The target was a PemK/MazF family toxin from a type II toxin-antitoxin system of Alphaproteobacteria. Its site comprised a helix near the C-terminus and the neighbouring strands and loops, where hydrophobic side chains lay among lysines and arginines.

Target sequence: MIEEGDIWDYPYLWRWQDGRGETEGRKTRPCALAVKVAVTPQQTRLYFLAITSKKPDSKTTALQIPDTERHRARLSTDLDLWVILEECNVDILEDSFYFEQSGKIGQFSSTFLKNIKSELRAIIQKKKFLTVKRTD

Starting 80-residue minibinder: QEEDEESEEELLKIMKSYSAERLQFVIDLLASLMKSSNSSSGSGDDDDDDDDDEEIEELIKELKKPLRIVKRMERREERQ

Co-folded model of the target and the binder:
Amino acid sequence: MIEEGDIWDYPYLWRWQDGRGETEGRKTRPCALAVKVAVTPQQTRLYFLAITSKKPDSKTTALQIPDTERHRARLSTDLDLWVILEECNVDILEDSFYFEQSGKIGQFSSTFLKNIKSELRAIIQKKKFLTVKRTD
Amino acid sequence: QEEDEESEEELLKIMKSYSAERLQFVIDLLASLMKSSNSSSGSGDDDDDDDDDEEIEELIKELKKPLRIVKRMERREERQ
């Protein structure tokens, strides 16, 4: 049961790590499953956004997670958290070496998920979005 | 300036400047947005949901051919 808006513990690979030739995430972190698409009945594409407690600088496009969403999603209530919107990781569920189905942390509301998707659309129009491929 | 052949050639030239990964993400995000907009219920059947879905669906259709072409070109280049 994997749904858009879920939060998964996932070994996210930052774009700068990929640019250095790294292929493995250094450690798992909470990631938002922003988009899930069935490519075929047996092949599901997943798009993960990183969640961070490090306040982004003013040049980084990010969405602060509201307190109510942090509680709902079972994320830290002691730290401010942000969803990074400028990059994602893409994976195939059925072929993934990195995705573990025991790693679900929580889930955002449908309202916050819609907000994330609307912000992603705006960023794509400005040509600022980067994707790190975790598969072929 | 609205010639079908010239417009098609210009679209292909522009699509060569974008990666298949980015085109695929755009299509996937648009499809995901269509599913989310179906959950909003206004009063009656004259809601704006149909207009948004039609615009998004048309964008998806316009991007699928360029995506298929770019994917084939990237596969051939990887063999070289």
């Amino acid at each position: 049961m994997i749904e858009e808006g879920d939060i998964w513990d996932y070994p996210y690979l930052w774009r700068w790590q990929d640019g250095r030739g790294e292929t493995e995430g250094r450690k798992t972190r909470p990631c938002a499953l922003a988009v899930k698409v069935a490519v075929t009945p047996q092949q599901t594409r997943l798009y993960f956004l990183a969640i961070t407690s490090k306040k982004p600088d003013s040049k980084t496009t990010a969405l602060q997670i509201p307190d109510t969403e942090r509680h709902r999603a079972r994320l830290s209530t002691d730290l401010d958290l942000w969803v990074i919107l400028e990059e994602c990781n893409v994976d195939i569920l059925e072929d993934s070496f990195y995705f573990e189905q025991s790693g679900k942390i929580g889930q955002f509301s449908s309202t916050f998920l819609k907000n994330i998707k609307s912000e992603l659309r705006a960023i794509i129009q400005k040509k600022k979005f980067l994707t790190v491929k975790r598969t072929d | 300036q609205e010639e079908d052949e010239e417009s098609e050639e210009e679209l292909l030239k522009i699509m060569k400047s974008y990666s298949a990964e980015r085109l695929q993400f755009v299509i996937d995000l648009l499809a995901s947005l269509m599913k989310s907009s179906n959950s909003s219920s206004g009063s009656g059947d004259d809601d704006d949901d149909d207009d948004d879905d039609e615009e998004i669906e048309e964008l998806i259709k316009e991007l699928k051919k360029p995506l298929r072409i770019v994917k084939r070109m990237e596969r051939r280049e990887e063999r070289q």

All structures and outcomes were computed, and none was tested by experiment.

The starting binder met the target mainly through its second helix. Binder Phe25, Val26 and Leu29 covered a patch formed by target Tyr47, Leu120 and Ile124, while binder Asp28 paired with target Arg45.

In round 1, the binder carrying E21Y+F25L+S40Y formed a weaker predicted interaction than the starting design. Binder Phe25 had rested against target Tyr47, Leu120 and Ile124, whereas the other two positions contributed little. The variant could not be placed reliably, so loss of the aromatic ring was only a likely cause.

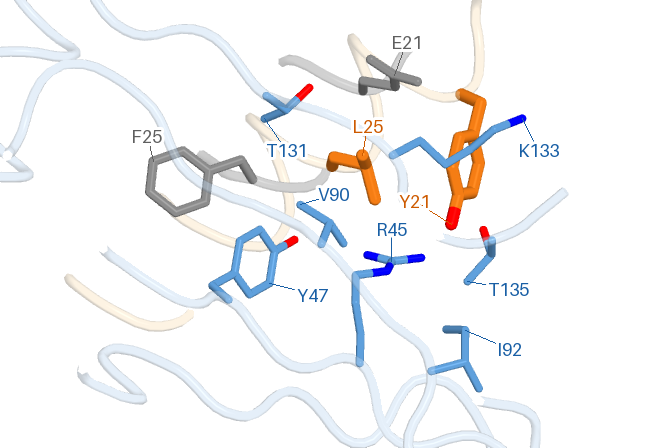
F25L+E21Y near target Tyr47, Thr131 and Lys133, with old side chains gray, new ones orange and target residues blue. Dashes in these pictures mark polar contacts in a single prediction; a bond that most other predictions lack is treated as absent in the text.

The binder bearing L29E+K35G+S40D was predicted in round 2 to engage the target far less tightly than the starting design. No dependable pose emerged. Binder Leu29 had lain against target Lys117 and Leu120, where burying a carboxylate would probably be costly. Glycine also removed the side chain bonded to the backbone of target Lys36 and may have loosened the helix.

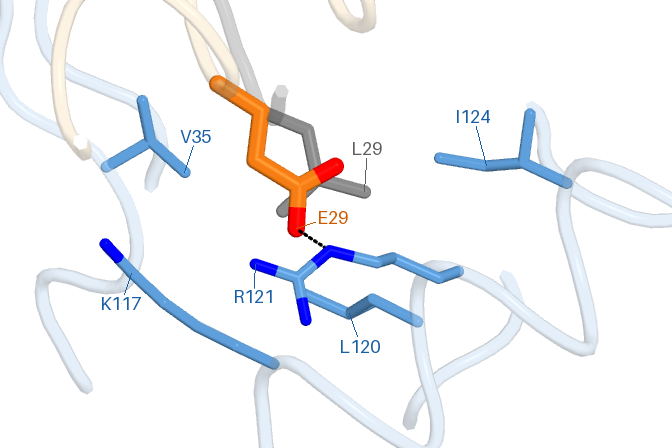
L29E beside target Lys117, Leu120 and Ile124.

In round 3, Y18F+E21R+L29I appeared to impair predicted binding. Binder Tyr18 had hydrogen-bonded to target Lys127, and phenylalanine lacked its hydroxyl, while isoleucine changed the shape facing target Leu120. With the pose uncertain, no replacement could be singled out.

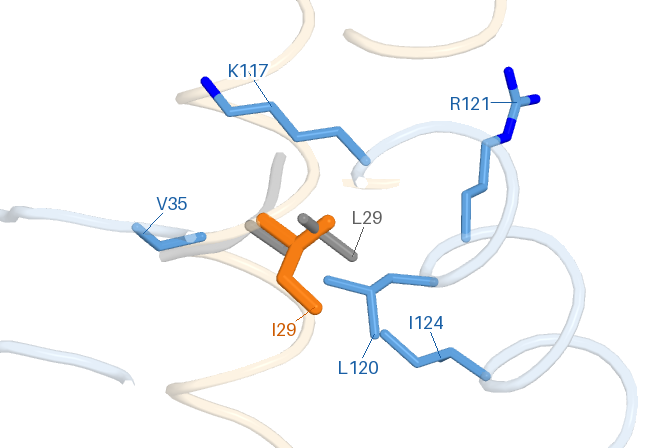
L29I beside target Val35, Leu120 and Ile124.

The effect of E21H+Q24L+L33F in round 4 was to reduce modelled binding. Binder Gln24 had leaned on target Arg45, and binder Leu33 on target Lys117 and Arg121. Either contact may have been disturbed, but the complex was too poorly defined to tell.

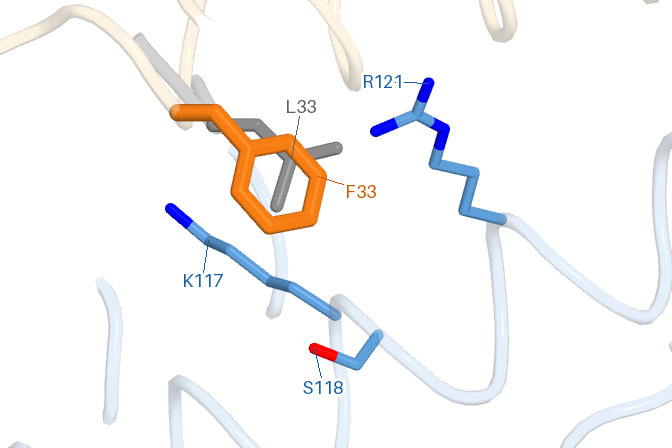
L33F near target Lys117, Ser118 and Arg121.

By the model's reckoning, the Y18K+L29K+S40D variant of round 5 was a far weaker binder than the starting design. It had no credible pose. Both charges had now fared badly at binder position 29, suggesting a need for a nonpolar group beside target Leu120, although both variants also carried S40D.

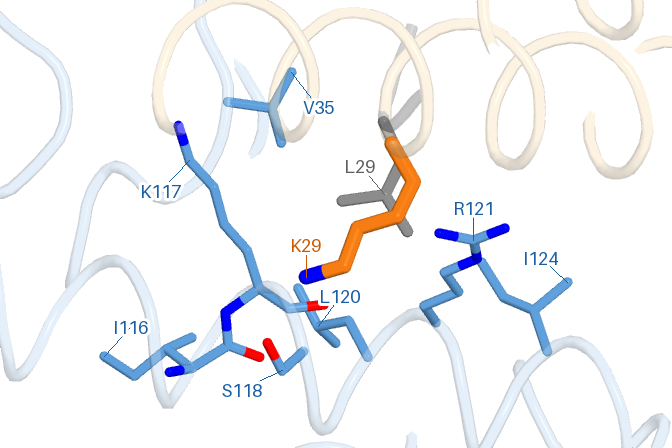
L29K, laid onto the earlier design's pose, among target Lys117, Leu120 and Arg121.

In round 6, R22V+S32K+S36N was computed to be detrimental. Binder Ser32 had hydrogen-bonded to target Glu4 and Lys117, and binder Ser36 to the same lysine. A new lysine could have repelled target Lys117, though no reliable structure confirmed this.

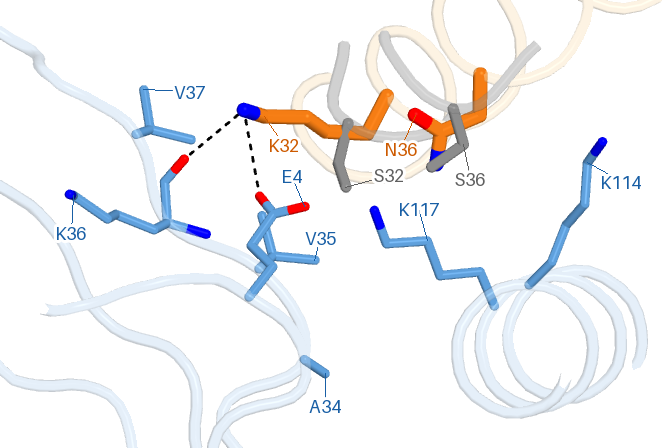
S32K+S36N near target Glu4, Val35 and Lys117.

Carrying E8N+R22Q+I56L, the round 7 binder formed a stronger predicted interaction than the starting design and became the best design so far. Binder Arg22 had only grazed target Lys127, whereas Gln22 hydrogen-bonded to the backbone of target Phe129. This bond plausibly helped, since contacts at the other replaced positions were unchanged. Elsewhere, binder Tyr18 bonded to the backbone of target Ile124 and binder Leu30 met target Arg121, while binder Lys35 lost its hydrogen bond.

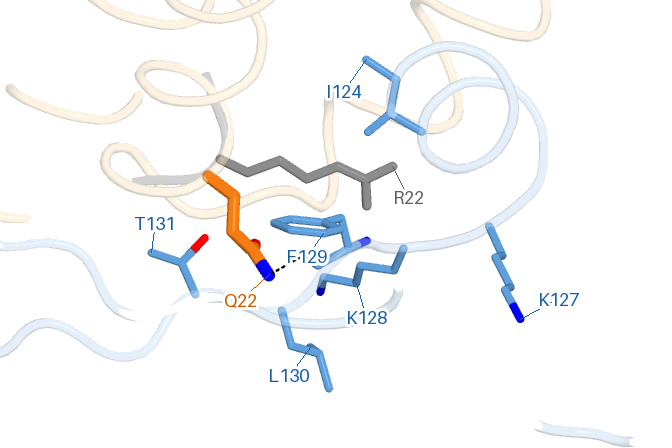
R22Q near target Lys127, Lys128 and Phe129.

In round 8, the binder bearing I14R+E21A+K35R was predicted to engage the target more tightly than the best design so far, and replaced it. In the binder's first helix, Arg14 bonded to the backbone of target Ile124 and Gln125, where isoleucine had scarcely reached. Arginine is well suited to the exposed carbonyls at a helix end. Binder Arg35 formed a salt bridge with target Glu4 and restored the bond to target Lys36, while binder Ala21 retained contact with target Lys133 but not Thr131.

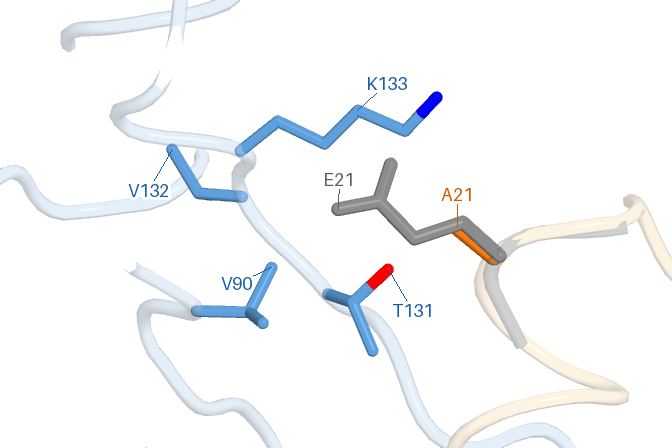
E21A near target Thr131 and Lys133.

In round 9, L29V+S32T+L33F appeared to have essentially no effect on predicted binding and was not kept. Binder Val29 still touched target Leu120 and reached Ile124, suggesting that a smaller hydrophobe could serve. Binder Thr32 lost the serine's hydrogen bonds, while Phe33 added contact with target Ser118, so gains and losses may have cancelled.

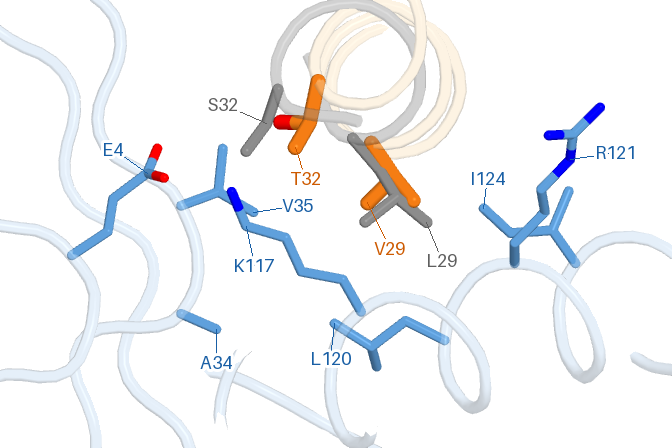
L29V+S32T near target Glu4, Lys117 and Leu120.

What Q24G+F25W+L29I did in round 10 was sharply reduce modelled binding. Binder Phe25 had by then nestled among target Tyr47, Ile124 and Phe129, possibly leaving too little room for tryptophan. Glycine also removed the side chain lying on target Arg45. No trustworthy pose was available to test either explanation.

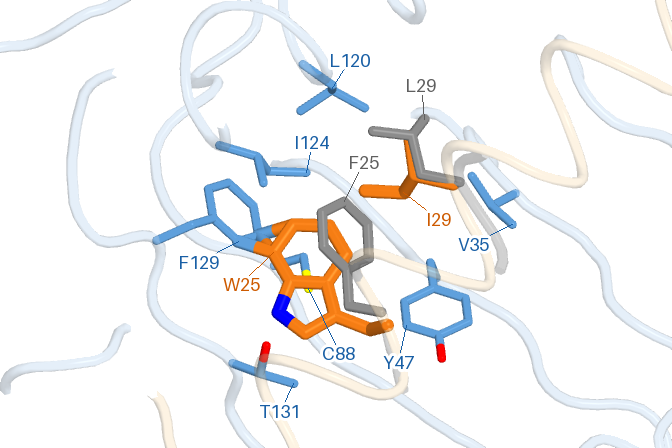
F25W+L29I among target Tyr47, Leu120, Ile124 and Phe129.

The model rated the R14Y+S32W+L33E variant of round 11 a much weaker binder than the best design so far. Binder Tyr14 lost the arginine's backbone bonds, and Trp32 bonded to target Glu4 but no longer to Lys117. A new salt bridge from binder Glu33 to target Arg121 apparently could not compensate.

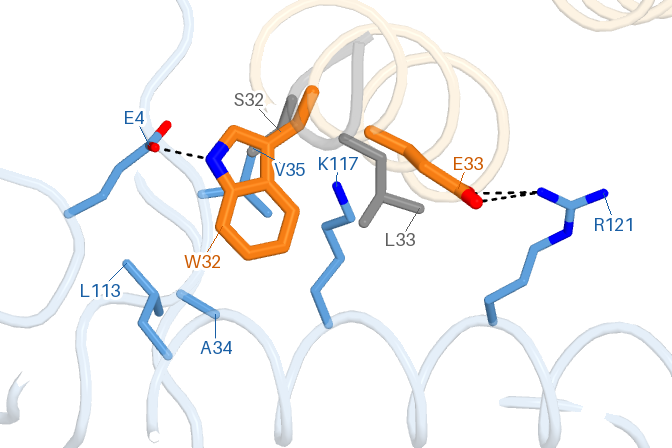
S32W+L33E near target Glu4, Lys117 and Arg121.

In round 12, Y18W+L23I+S36Q was computed to be beneficial and was carried forward. In the binder's loop, Trp18 kept the tyrosine's contact with target Lys128 and extended onto Ile124. Binder Gln36 preserved the bond to target Lys117 while reaching Leu113, Lys114 and the backbone of Ser110. Both larger side chains probably covered unused surface, whereas binder position 23 stayed off the interface.

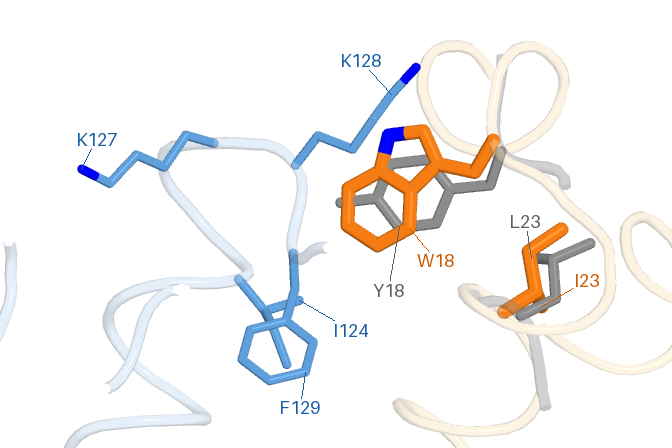
Y18W+L23I with target Ile124, Lys127 and Lys128.

With R14Q+Q22I+S37E, the round 13 binder formed a weaker predicted interaction than the best design so far. Binder Gln14 lost the bond to the backbone of target Gln125, and the nonpolar binder Ile22 lost the one to target Phe129. These losses seemed to outweigh a new salt bridge between binder Glu37 and target Lys114.

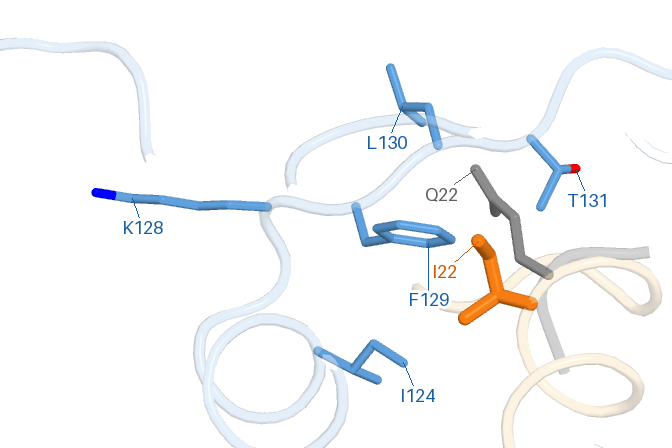
Q22I near target Lys128 and Phe129.

The binder bearing S7K+D49Q+D53I was predicted in round 14 to engage the target more tightly than the best design so far, and took its place. Binder Lys7 merely brushed target Gln125, and the two third-helix replacements made no lasting contact, so direct contacts did not explain the gain. Thinning a dense run of aspartates may have steadied that helix, where binder Asp52 now paired with target Arg121.

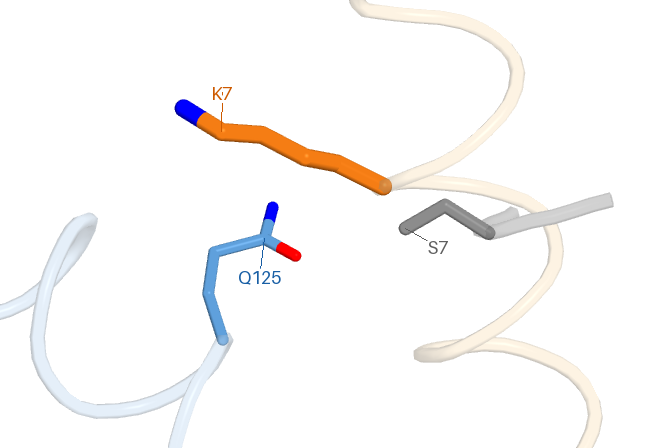
S7K with target Gln125.

In round 15, M34I+E57Q+E77A appeared to leave predicted binding about as it was and was not retained. None of these binder positions held a stable target contact before or after, consistent with their tolerance of change.

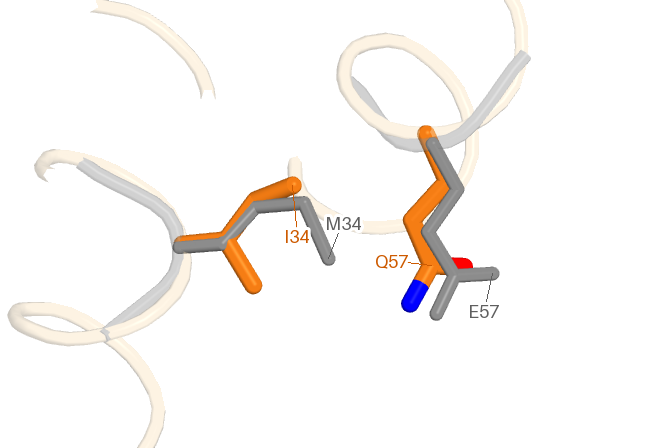
M34I+E57Q, with no target residue near enough to draw.

The net effect of L11V+L33F+E55D in round 16 was to reduce modelled binding. Binder Leu11 had reached target Ile124, and the shorter valine did not, which may have been the cost. Binder Phe33 spread onto target Lys114 and Ser118, yet, as in rounds 4 and 9, it accompanied no improvement.

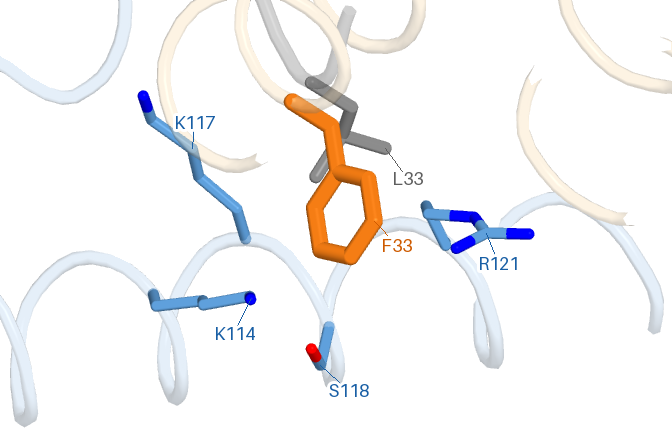
L33F beside target Lys114, Lys117, Ser118 and Arg121.

According to the model, the D28N+D52L+E55V variant of round 17 was a weaker binder than the best design so far. Binder Asn28 kept the hydrogen bond to target Tyr47 but lost the salt bridge to Arg45, and binder Leu52 gave up the one to target Arg121. Negative charge facing these arginines therefore probably mattered.

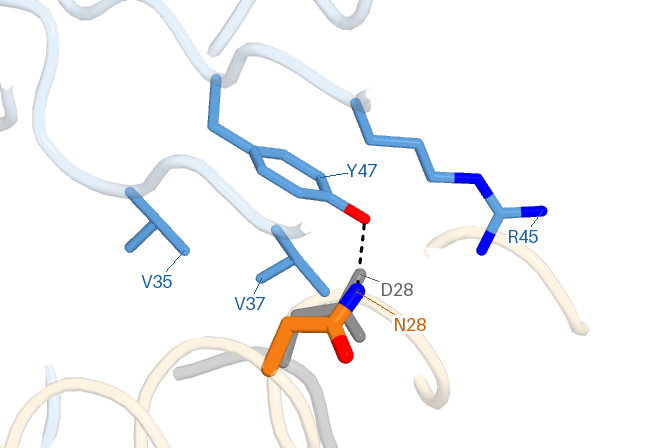
D28N near target Val37, Arg45 and Tyr47.

In round 18, Q22R+Q24A+L56R was computed to be strongly detrimental. Binder Arg22 traded the bond to target Phe129 for bonds to the backbone of Ile124 and Lys127, while binder Leu11 and Arg14 lost their links to target Ile124. Binder Ala24 no longer reached target Arg45, and binder Arg56 sat close to target Arg121, probably repelling it.

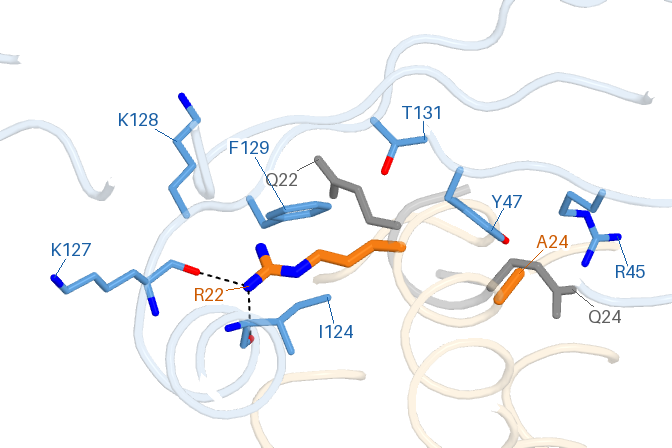
Q22R+Q24A near target Arg45, Ile124, Lys127 and Phe129.

The best design overall came from round 14 and combined the replacements of rounds 7, 8, 12 and 14. Its interface was modelled with confidence, and its predicted binding was far better than at the start.

Final sequence: QEEDEEKNEELLKRMKSWSAAQIQFVIDLLASLMRQSNSSSGSGDDDDQDDDIEELEELIKELKKPLRIVKRMERREERQ

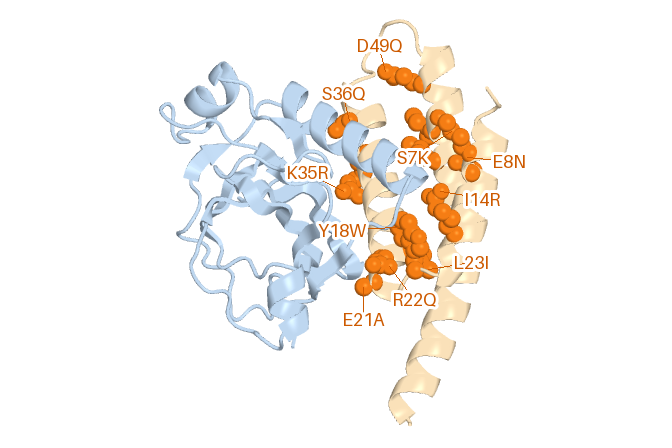
The final complex, with the target pale blue, the binder pale orange and side chains that differ from the start as orange spheres.

Because replacements were always grouped, the preferences of single positions remained inferences. The predictions favored a hydrophobic centre of binder Leu11, Trp18, Phe25, Val26 and Leu29 over target Tyr47, Leu120, Ile124 and Phe129, with leucine sufficient at binder position 33. Around it, they favored hydrogen bonds to the target backbone from binder Arg14 and Gln22, and to target Lys117 from the binder's small Ser32 and longer Gln36. They also favored complementary charges, with binder Asp28, Asp52 and Arg35 facing target Arg45, Arg121 and Glu4, respectively. They disfavored binders with a charge at position 29, leucine or tryptophan at 25, a large residue at 32, glycine at 24 or 35, or a positive charge beside target Arg121.